The target is a ferritin-like domain-containing protein from Paenibacillus.

Target sequence: MTGQEITGISSEKYEKVHSYVEGLQRALMGELGAIDRYRNIWFGLPTGIYKDTVYGIILKELKHAAKYNYLITLNLR

Starting minibinder: MDKKLDGLLAKLKSLFKKSKKAKSKSELKKLVKKENSLMKKYFKKLFKTMKKSGVVDIDDDDFDFIDFFD

The predicted pose of the binder on its target:
Amino acid sequence: MTGQEITGISSEKYEKVHSYVEGLQRALMGELGAIDRYRNIWFGLPTGIYKDTVYGIILKELKHAAKYNYLITLNLR
Amino acid sequence: MDKKLDGLLAKLKSLFKKSKKAKSKSELKKLVKKENSLMKKYFKKLFKTMKKSGVVDIDDDDFDFIDFFD
């Protein structure tokens, strides 16, 4: 046991489930934050190549978010 | 700025906060189910807004990822 003794003991079983979910949820929140920033940028872009390009970026981030959520749900089934 | 999107994102952030404080796997499962429902709404609204605002021909296949939230 190290200096985080209580956390280490309490987390051996729960941390395995919780740290996977917590880490994946942190990644998912990061993706949502990026999507929020990119959609705000997207609204201000001219129609054509600029909007189309950023739309593609947003779509990829949405698919990343969906994959993180899939793993969270799988881990909690 | 879309106020509805902002509201849904704020609710999601609040639920993620609660998930970090969950005291049991059962509580965490309930929170994640609520998060999934709200994310599905957020993403559907986002696509609808972009289609309406962007004069972009959004392919229905672009929406296939939404099935991962069920």
């Amino acid at each position: 046991m190290t200096g985080q003794e209580i956390t280490g003991i309490s987390s051996e079983k729960y941390e395995k489930v919780h740290s996977y979910v917590e880490g994946l949820q942190r990644a998912l929140m990061g993706e949502l934050g990026a999507i929020d920033r990119y959609r705000n940028i997207w609204f201000g872009l001219p129609t054509g190549i600029y909007k189309d390009t950023v739309y593609g970026i947003i779509l990829k981030e949405l698919k990343h978010a969906a994959k993180y959520n899939y793993l969270i749900t799988l881990n909690l089934r | 700025m879309d106020k509805k999107l902002d509201g849904l994102l704020a609710k999601l952030k609040s639920l993620f906060k609660k998930s970090k404080k969950a005291k049991s796997k059962s509580e965490l499962k309930k929170l994640v189910k609520k998060e999934n429902s709200l994310m599905k709404k957020y993403f559907k609204k986002l696509f609808k807004t972009m289609k309406k605002s962007g004069v972009v021909d959004i392919d229905d296949d672009d929406f296939d990822f939404i099935d991962f939230f069920d």

All structures and binding effects described here, however plausible, were computed rather than measured.

## Variant 1: position 22

Glutamine was put in place of the binder's Ala22, a loop residue that grazed target Tyr14. The calculation strongly disfavored this variant. Gln22 found no stable partner, binder Phe16 lost contact with target Gln25, and binder Lys20 came near target Arg26. Repulsion between these positive charges may have contributed.

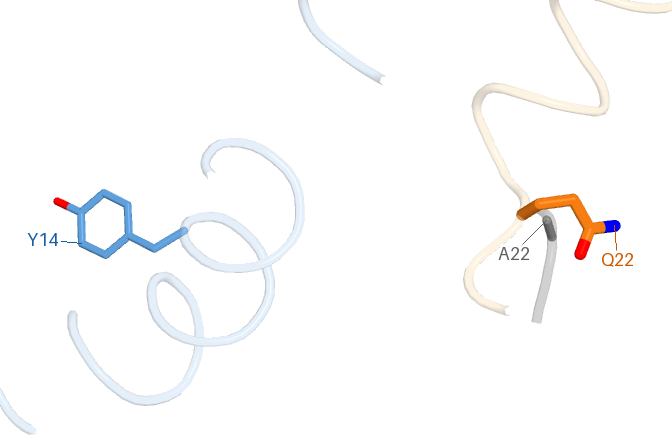
Glutamine in place of Ala22, with target Tyr14; close-ups show the old side chain in gray, the new in orange and target residues in blue. These views use one predicted model apiece and draw its polar contacts as dashes; the text follows the consensus of the predictions, so the two can differ.

## Variant 2: position 55

Glutamine took the place of binder Val55, a loop residue in marginal contact with target Thr47. Predicted affinity was higher, and this became the best design so far. Gln55 lay against target Lys51 and hydrogen-bonded to it, suggesting that a longer, polar side chain could reach partners that valine could not.

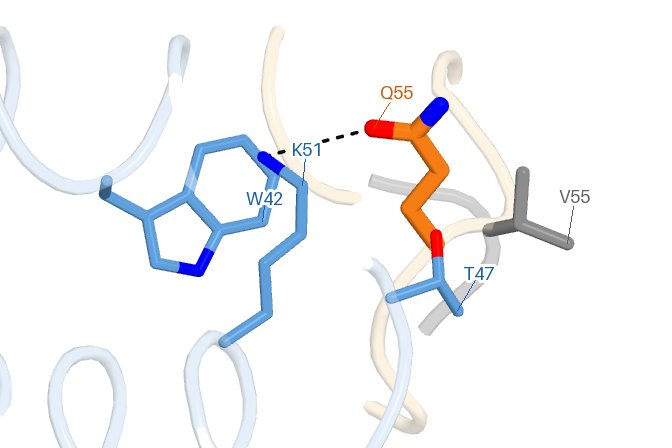
Glutamine in place of Val55, with target Trp42, Thr47 and Lys51.

## Variant 3: position 16

In the binder's first helix, serine replaced Phe16, which rested on target Gln25, Leu28, Met29 and Leu32. The variant was predicted to bind more weakly. Ser16 kept only Met29, and binder Phe43 also lost target Leu32. Serine was probably too small to cover this largely hydrophobic patch.

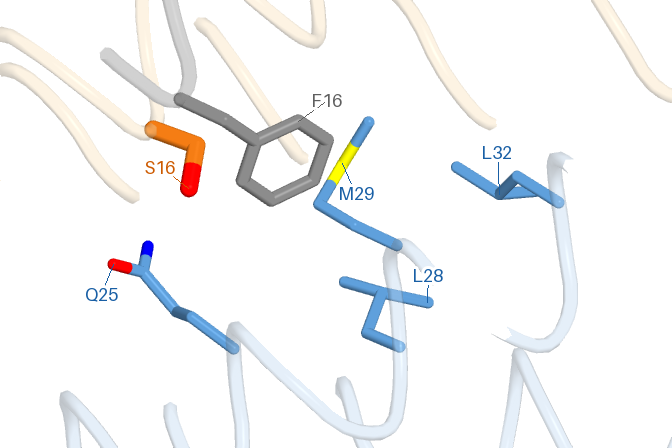
Serine in place of Phe16, with target Gln25, Leu28, Met29 and Leu32.

## Variant 4: position 35

This variant had arginine in place of Glu35, a residue of the binder's second helix that hydrogen-bonded to target Gln25. It outperformed the best design so far in silico and was carried forward. Arg35 kept that bond, and binder Phe69 gained target Ala65, but packing on target Val21, Gln25 and Ile72 was lost elsewhere. The reversed charge may have helped, although the contacts did not explain the gain.

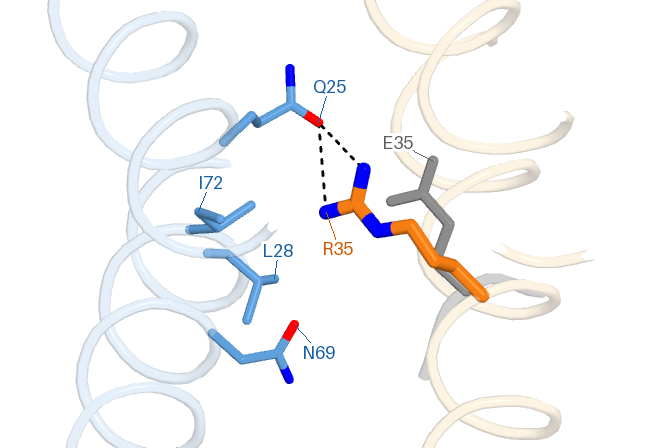
Arginine in place of Glu35, with target Gln25, Leu28, Asn69 and Ile72.

## Variant 5: position 19

Histidine was tried in place of binder Ser19, which only brushed target Gln25. The variant came out behind in the prediction. Both His19 and binder Phe16 now pressed against Gln25, so the added contact brought no benefit, and the reason for the decline was unclear.

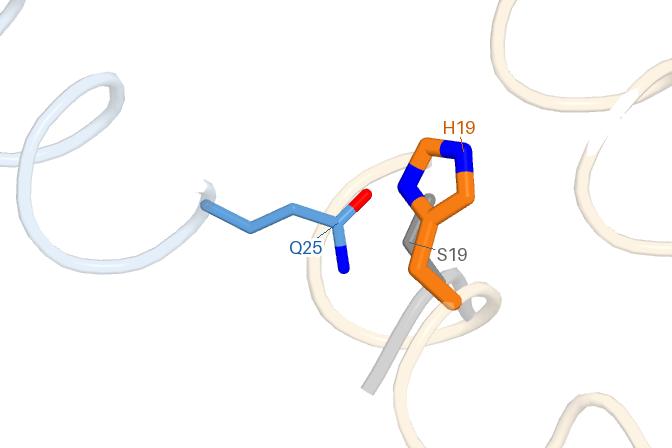
Histidine in place of Ser19, with target Gln25.

## Variant 6: position 69

In the binder's third helix, tyrosine replaced Phe69, which lay against target Ala65, Ala66 and Asn69. Predicted affinity was lower. Tyr69 hydrogen-bonded to the backbone of Ala66 but lost Ala65, and the neighboring binder Phe68 lost its packing on Ala66 and its backbone hydrogen bond to Asn69. Accommodating the hydroxyl may have displaced this end of the binder.

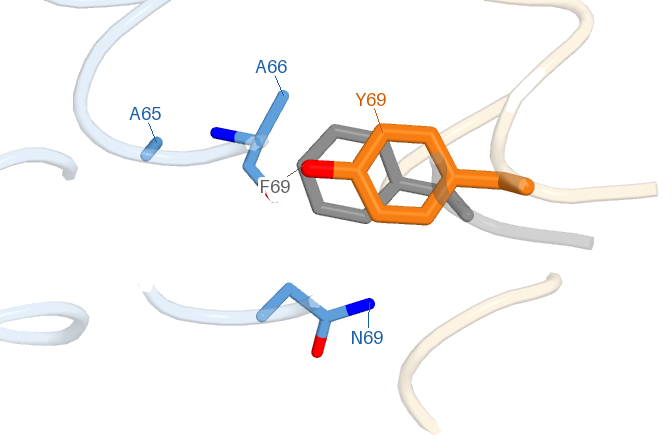
Tyrosine in place of Phe69, with target Ala65, Ala66 and Asn69.

## Variant 7: position 46

Glutamate was placed in the binder's second helix instead of Leu46, which leaned on target Arg39. This variant was predicted to bind far more weakly. The binder shifted, and Glu46 formed no salt bridge with Arg39, instead hydrogen-bonding to target Tyr55 and lying against Leu59. Binder Tyr42 also lost its hydrogen bond to Arg39. A charge in these partly nonpolar surroundings was probably costly, despite the nearby arginine.

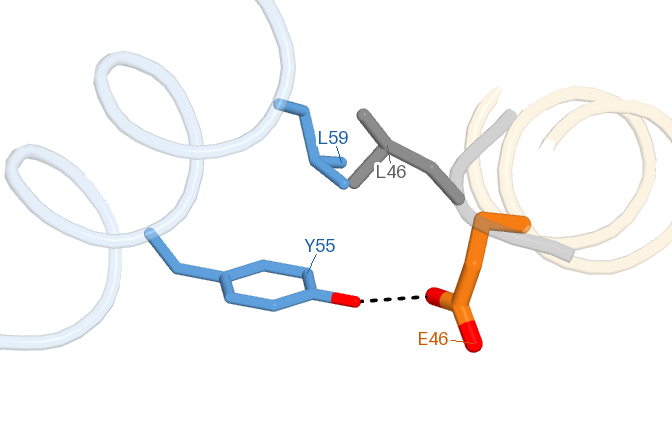
Glutamate in place of Leu46, with target Tyr55 and Leu59 and the old binder overlaid on the new pose.

## Variant 8: position 23

Arginine replaced binder Lys23, a loop residue with no lasting target contact. Predicted affinity was essentially unchanged, and lysine was retained. Arg23 only skimmed target Glu15 and Lys16, as might be expected of a conservative replacement at the periphery.

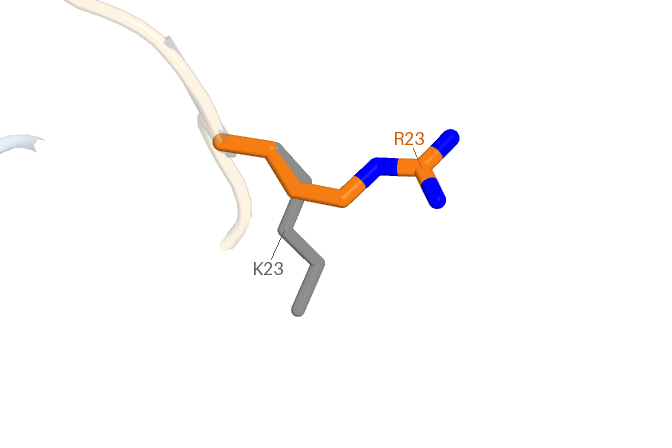
Arginine in place of Lys23, with no target residue close enough to be drawn.

## Variant 9: position 57

Serine stood in place of binder Asp57, a loop residue that lightly touched target Tyr55. The calculation showed no clear preference, so aspartate stayed. Ser57 was just as loosely engaged, suggesting that the charge here mattered little.

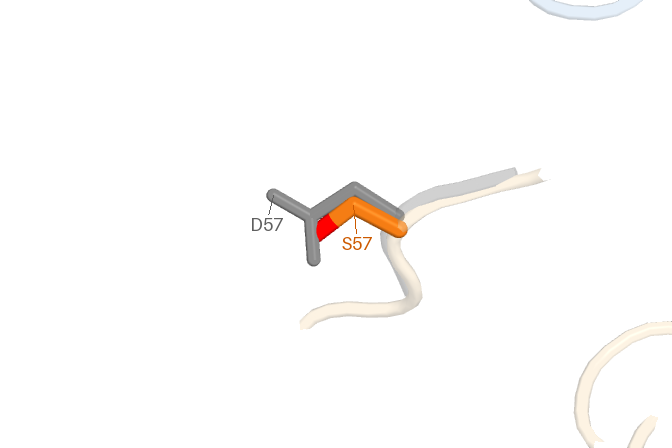
Serine in place of Asp57, with no target residue near enough to show.

## Variant 10: position 53

Methionine replaced Ser53, which made glancing contact with target Trp42 from the end of the binder's second helix. The variant underperformed in silico. Met53 settled against target Trp42 and Phe43, but binder Gln55, Met39 and Phe69 lost target Lys51, Leu32 and Ala65, respectively. The long side chain may have gained local packing at the expense of the wider fit.

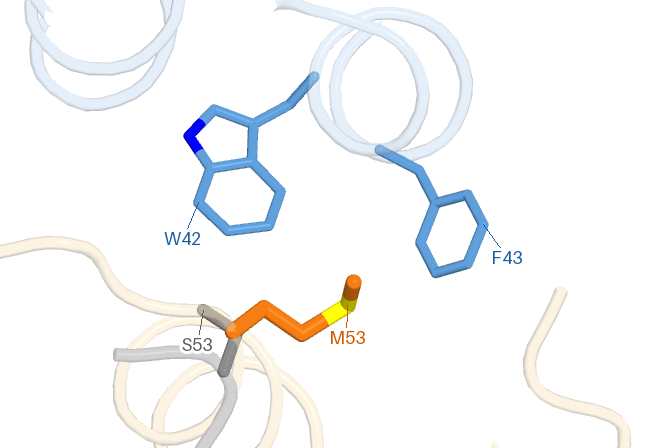
Methionine in place of Ser53, with target Trp42 and Phe43.

## Variant 11: position 16

Valine was put in place of binder Phe16, which in the best design so far covered target Leu28, Met29 and Leu32. Predicted affinity was much lower. Like serine, valine reached only Met29, and new contacts from binder Leu12 and Arg35 to the two leucines did not compensate. Hydrophobicity without phenylalanine's size appeared insufficient.

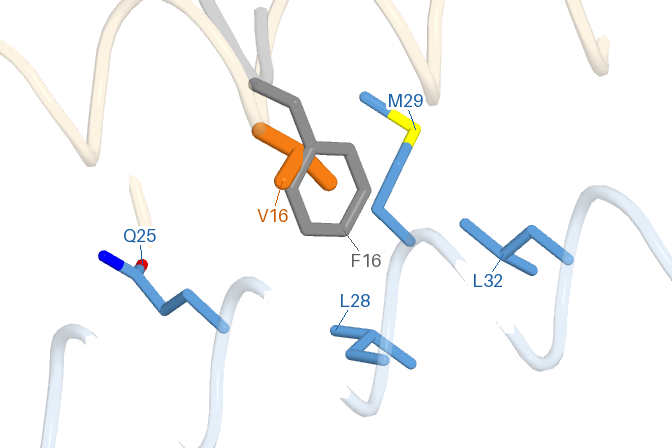
Valine in place of Phe16, with target Gln25, Leu28, Met29 and Leu32.

## Variant 12: position 56

Phenylalanine replaced binder Val56, a loop residue resting on target Trp42 and Tyr55. The calculation disfavored this variant. Phe56 kept both partners and added target Asp52, while binder Gln55 lost its packing on target Lys51. The bulky ring may have crowded the loop, though the contacts did not settle this.

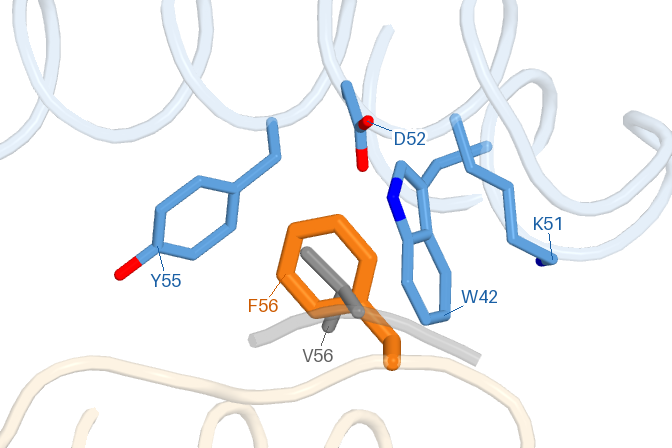
Phenylalanine in place of Val56, with target Trp42, Lys51, Asp52 and Tyr55.

## Variant 13: position 56

Glutamate then replaced the same Val56, which lay against target Trp42 and Tyr55. The variant came out ahead in the prediction and became the best design so far. Glu56 left both aromatic residues for target Thr47. Binder Gln55 gave up its packing on Lys51 and hydrogen-bonded to Trp42, while binder Ser53 and Phe47 gained packing on target Trp42 and Leu59, respectively. Glutamate formed no salt bridge, so it may have helped by leaving room for its neighbors around Trp42.

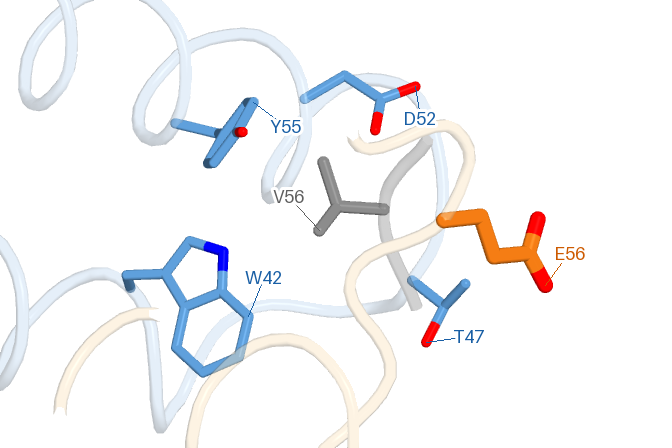
Glutamate in place of Val56, with target Trp42, Thr47, Asp52 and Tyr55.

## Variant 14: position 12

Methionine took the place of binder Leu12, which only just reached target Leu32. Weaker binding was predicted. Met12 sat firmly on Leu32, but binder Phe16 lost both Leu28 and Leu32 and moved against target Arg26. Methionine appeared to have pushed a more valuable residue off the hydrophobic patch.

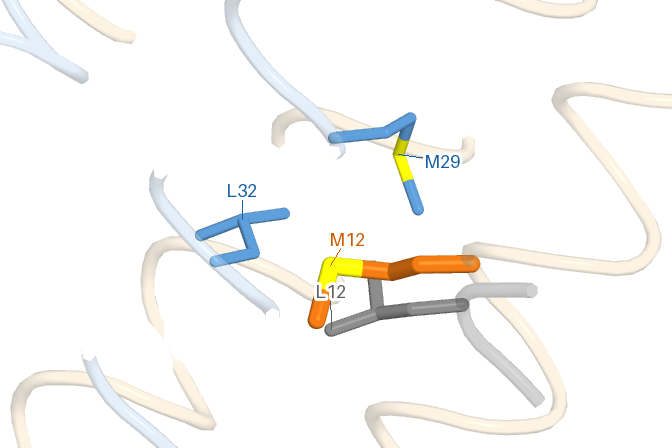
Methionine in place of Leu12, with target Met29 and Leu32.

## Variant 15: position 37

Lysine replaced binder Ser37, a second-helix residue without a consistent target partner. The variant performed about equally in silico and was not kept. Lys37 also found no partner, which probably explained the tolerance.

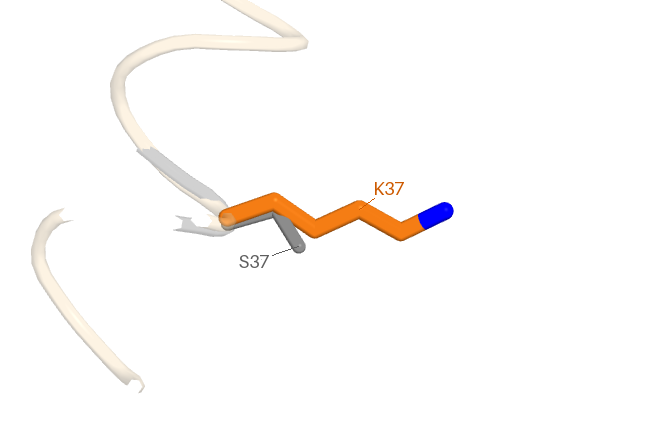
Lysine in place of Ser37, with no target residue close enough to be drawn.

## Variant 16: position 53

Asparagine was tried in place of binder Ser53, which by now rested on target Trp42. Predicted affinity stayed about level, and serine remained. Asn53 reached Trp42 and Phe43, as methionine had, but left other contacts intact. In neither case did reaching target Phe43 from here bring a predicted gain.

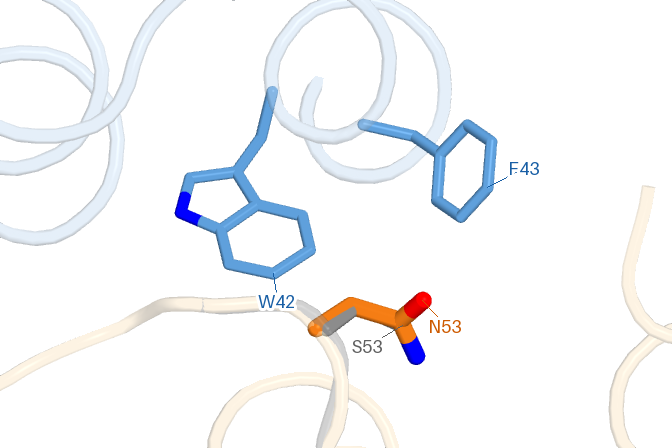
Asparagine in place of Ser53, with target Trp42 and Phe43.

## Variant 17: position 16

Serine was again put in place of binder Phe16, which contacted target Gln25, Leu28, Met29 and Leu32 in the best design so far. The variant fell far behind in the prediction. Ser16 once more kept only Met29, and a new contact between binder Arg35 and target Leu28 did not make up the loss. The patch still seemed to need a large side chain.

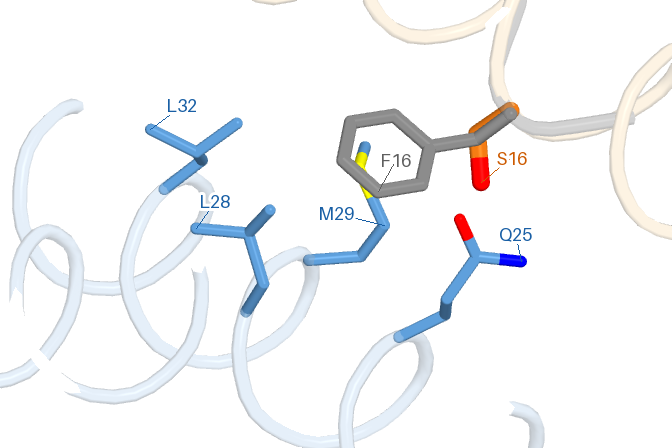
Serine in place of Phe16, with target Gln25, Leu28, Met29 and Leu32.

## The resulting design

The best design overall was variant 13, which combined glutamine in place of Val55, arginine in place of Glu35 and glutamate in place of Val56. It was predicted to bind far more tightly than the starting design, with a confidently modelled interface.

Final sequence: MDKKLDGLLAKLKSLFKKSKKAKSKSELKKLVKKRNSLMKKYFKKLFKTMKKSGQEDIDDDDFDFIDFFD

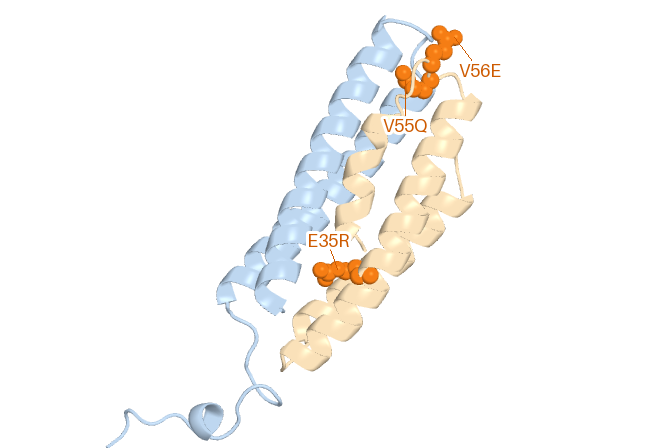
The whole final complex, with the target in pale blue, the binder in pale orange and the side chains that differ from the start as orange spheres.

## What the predictions favored

The predictions favored large hydrophobic side chains along the target's helices. Binder Phe16 covered target Leu28, Met29 and Leu32, Leu46 lay against Arg39, and Phe69 against Ala65, Ala66 and Asn69; every replacement tried at these positions was disfavored. Binder Met39, Phe43, Phe47, Met50 and Phe65 extended the nonpolar face across target Leu28, Leu32, Trp42, Tyr55, Leu59 and Leu62, but were not varied. Neither was binder Asp6, which formed a salt bridge with Arg39.

Polar side chains were favored at binder positions 35, 55 and 56: arginine hydrogen-bonding to target Gln25, glutamine to Trp42 and Asp52, and glutamate lying beside Thr47. Positions 23, 37 and 57 tolerated the replacements tried, as position 53 did asparagine.

The predictions argued against a small residue at binder position 16, a negative charge at 46, an added hydroxyl at 69 and methionine at 12. They also disfavored the bulkier glutamine at 22, histidine at 19, methionine at 53 and phenylalanine at 56, even where these added local contact.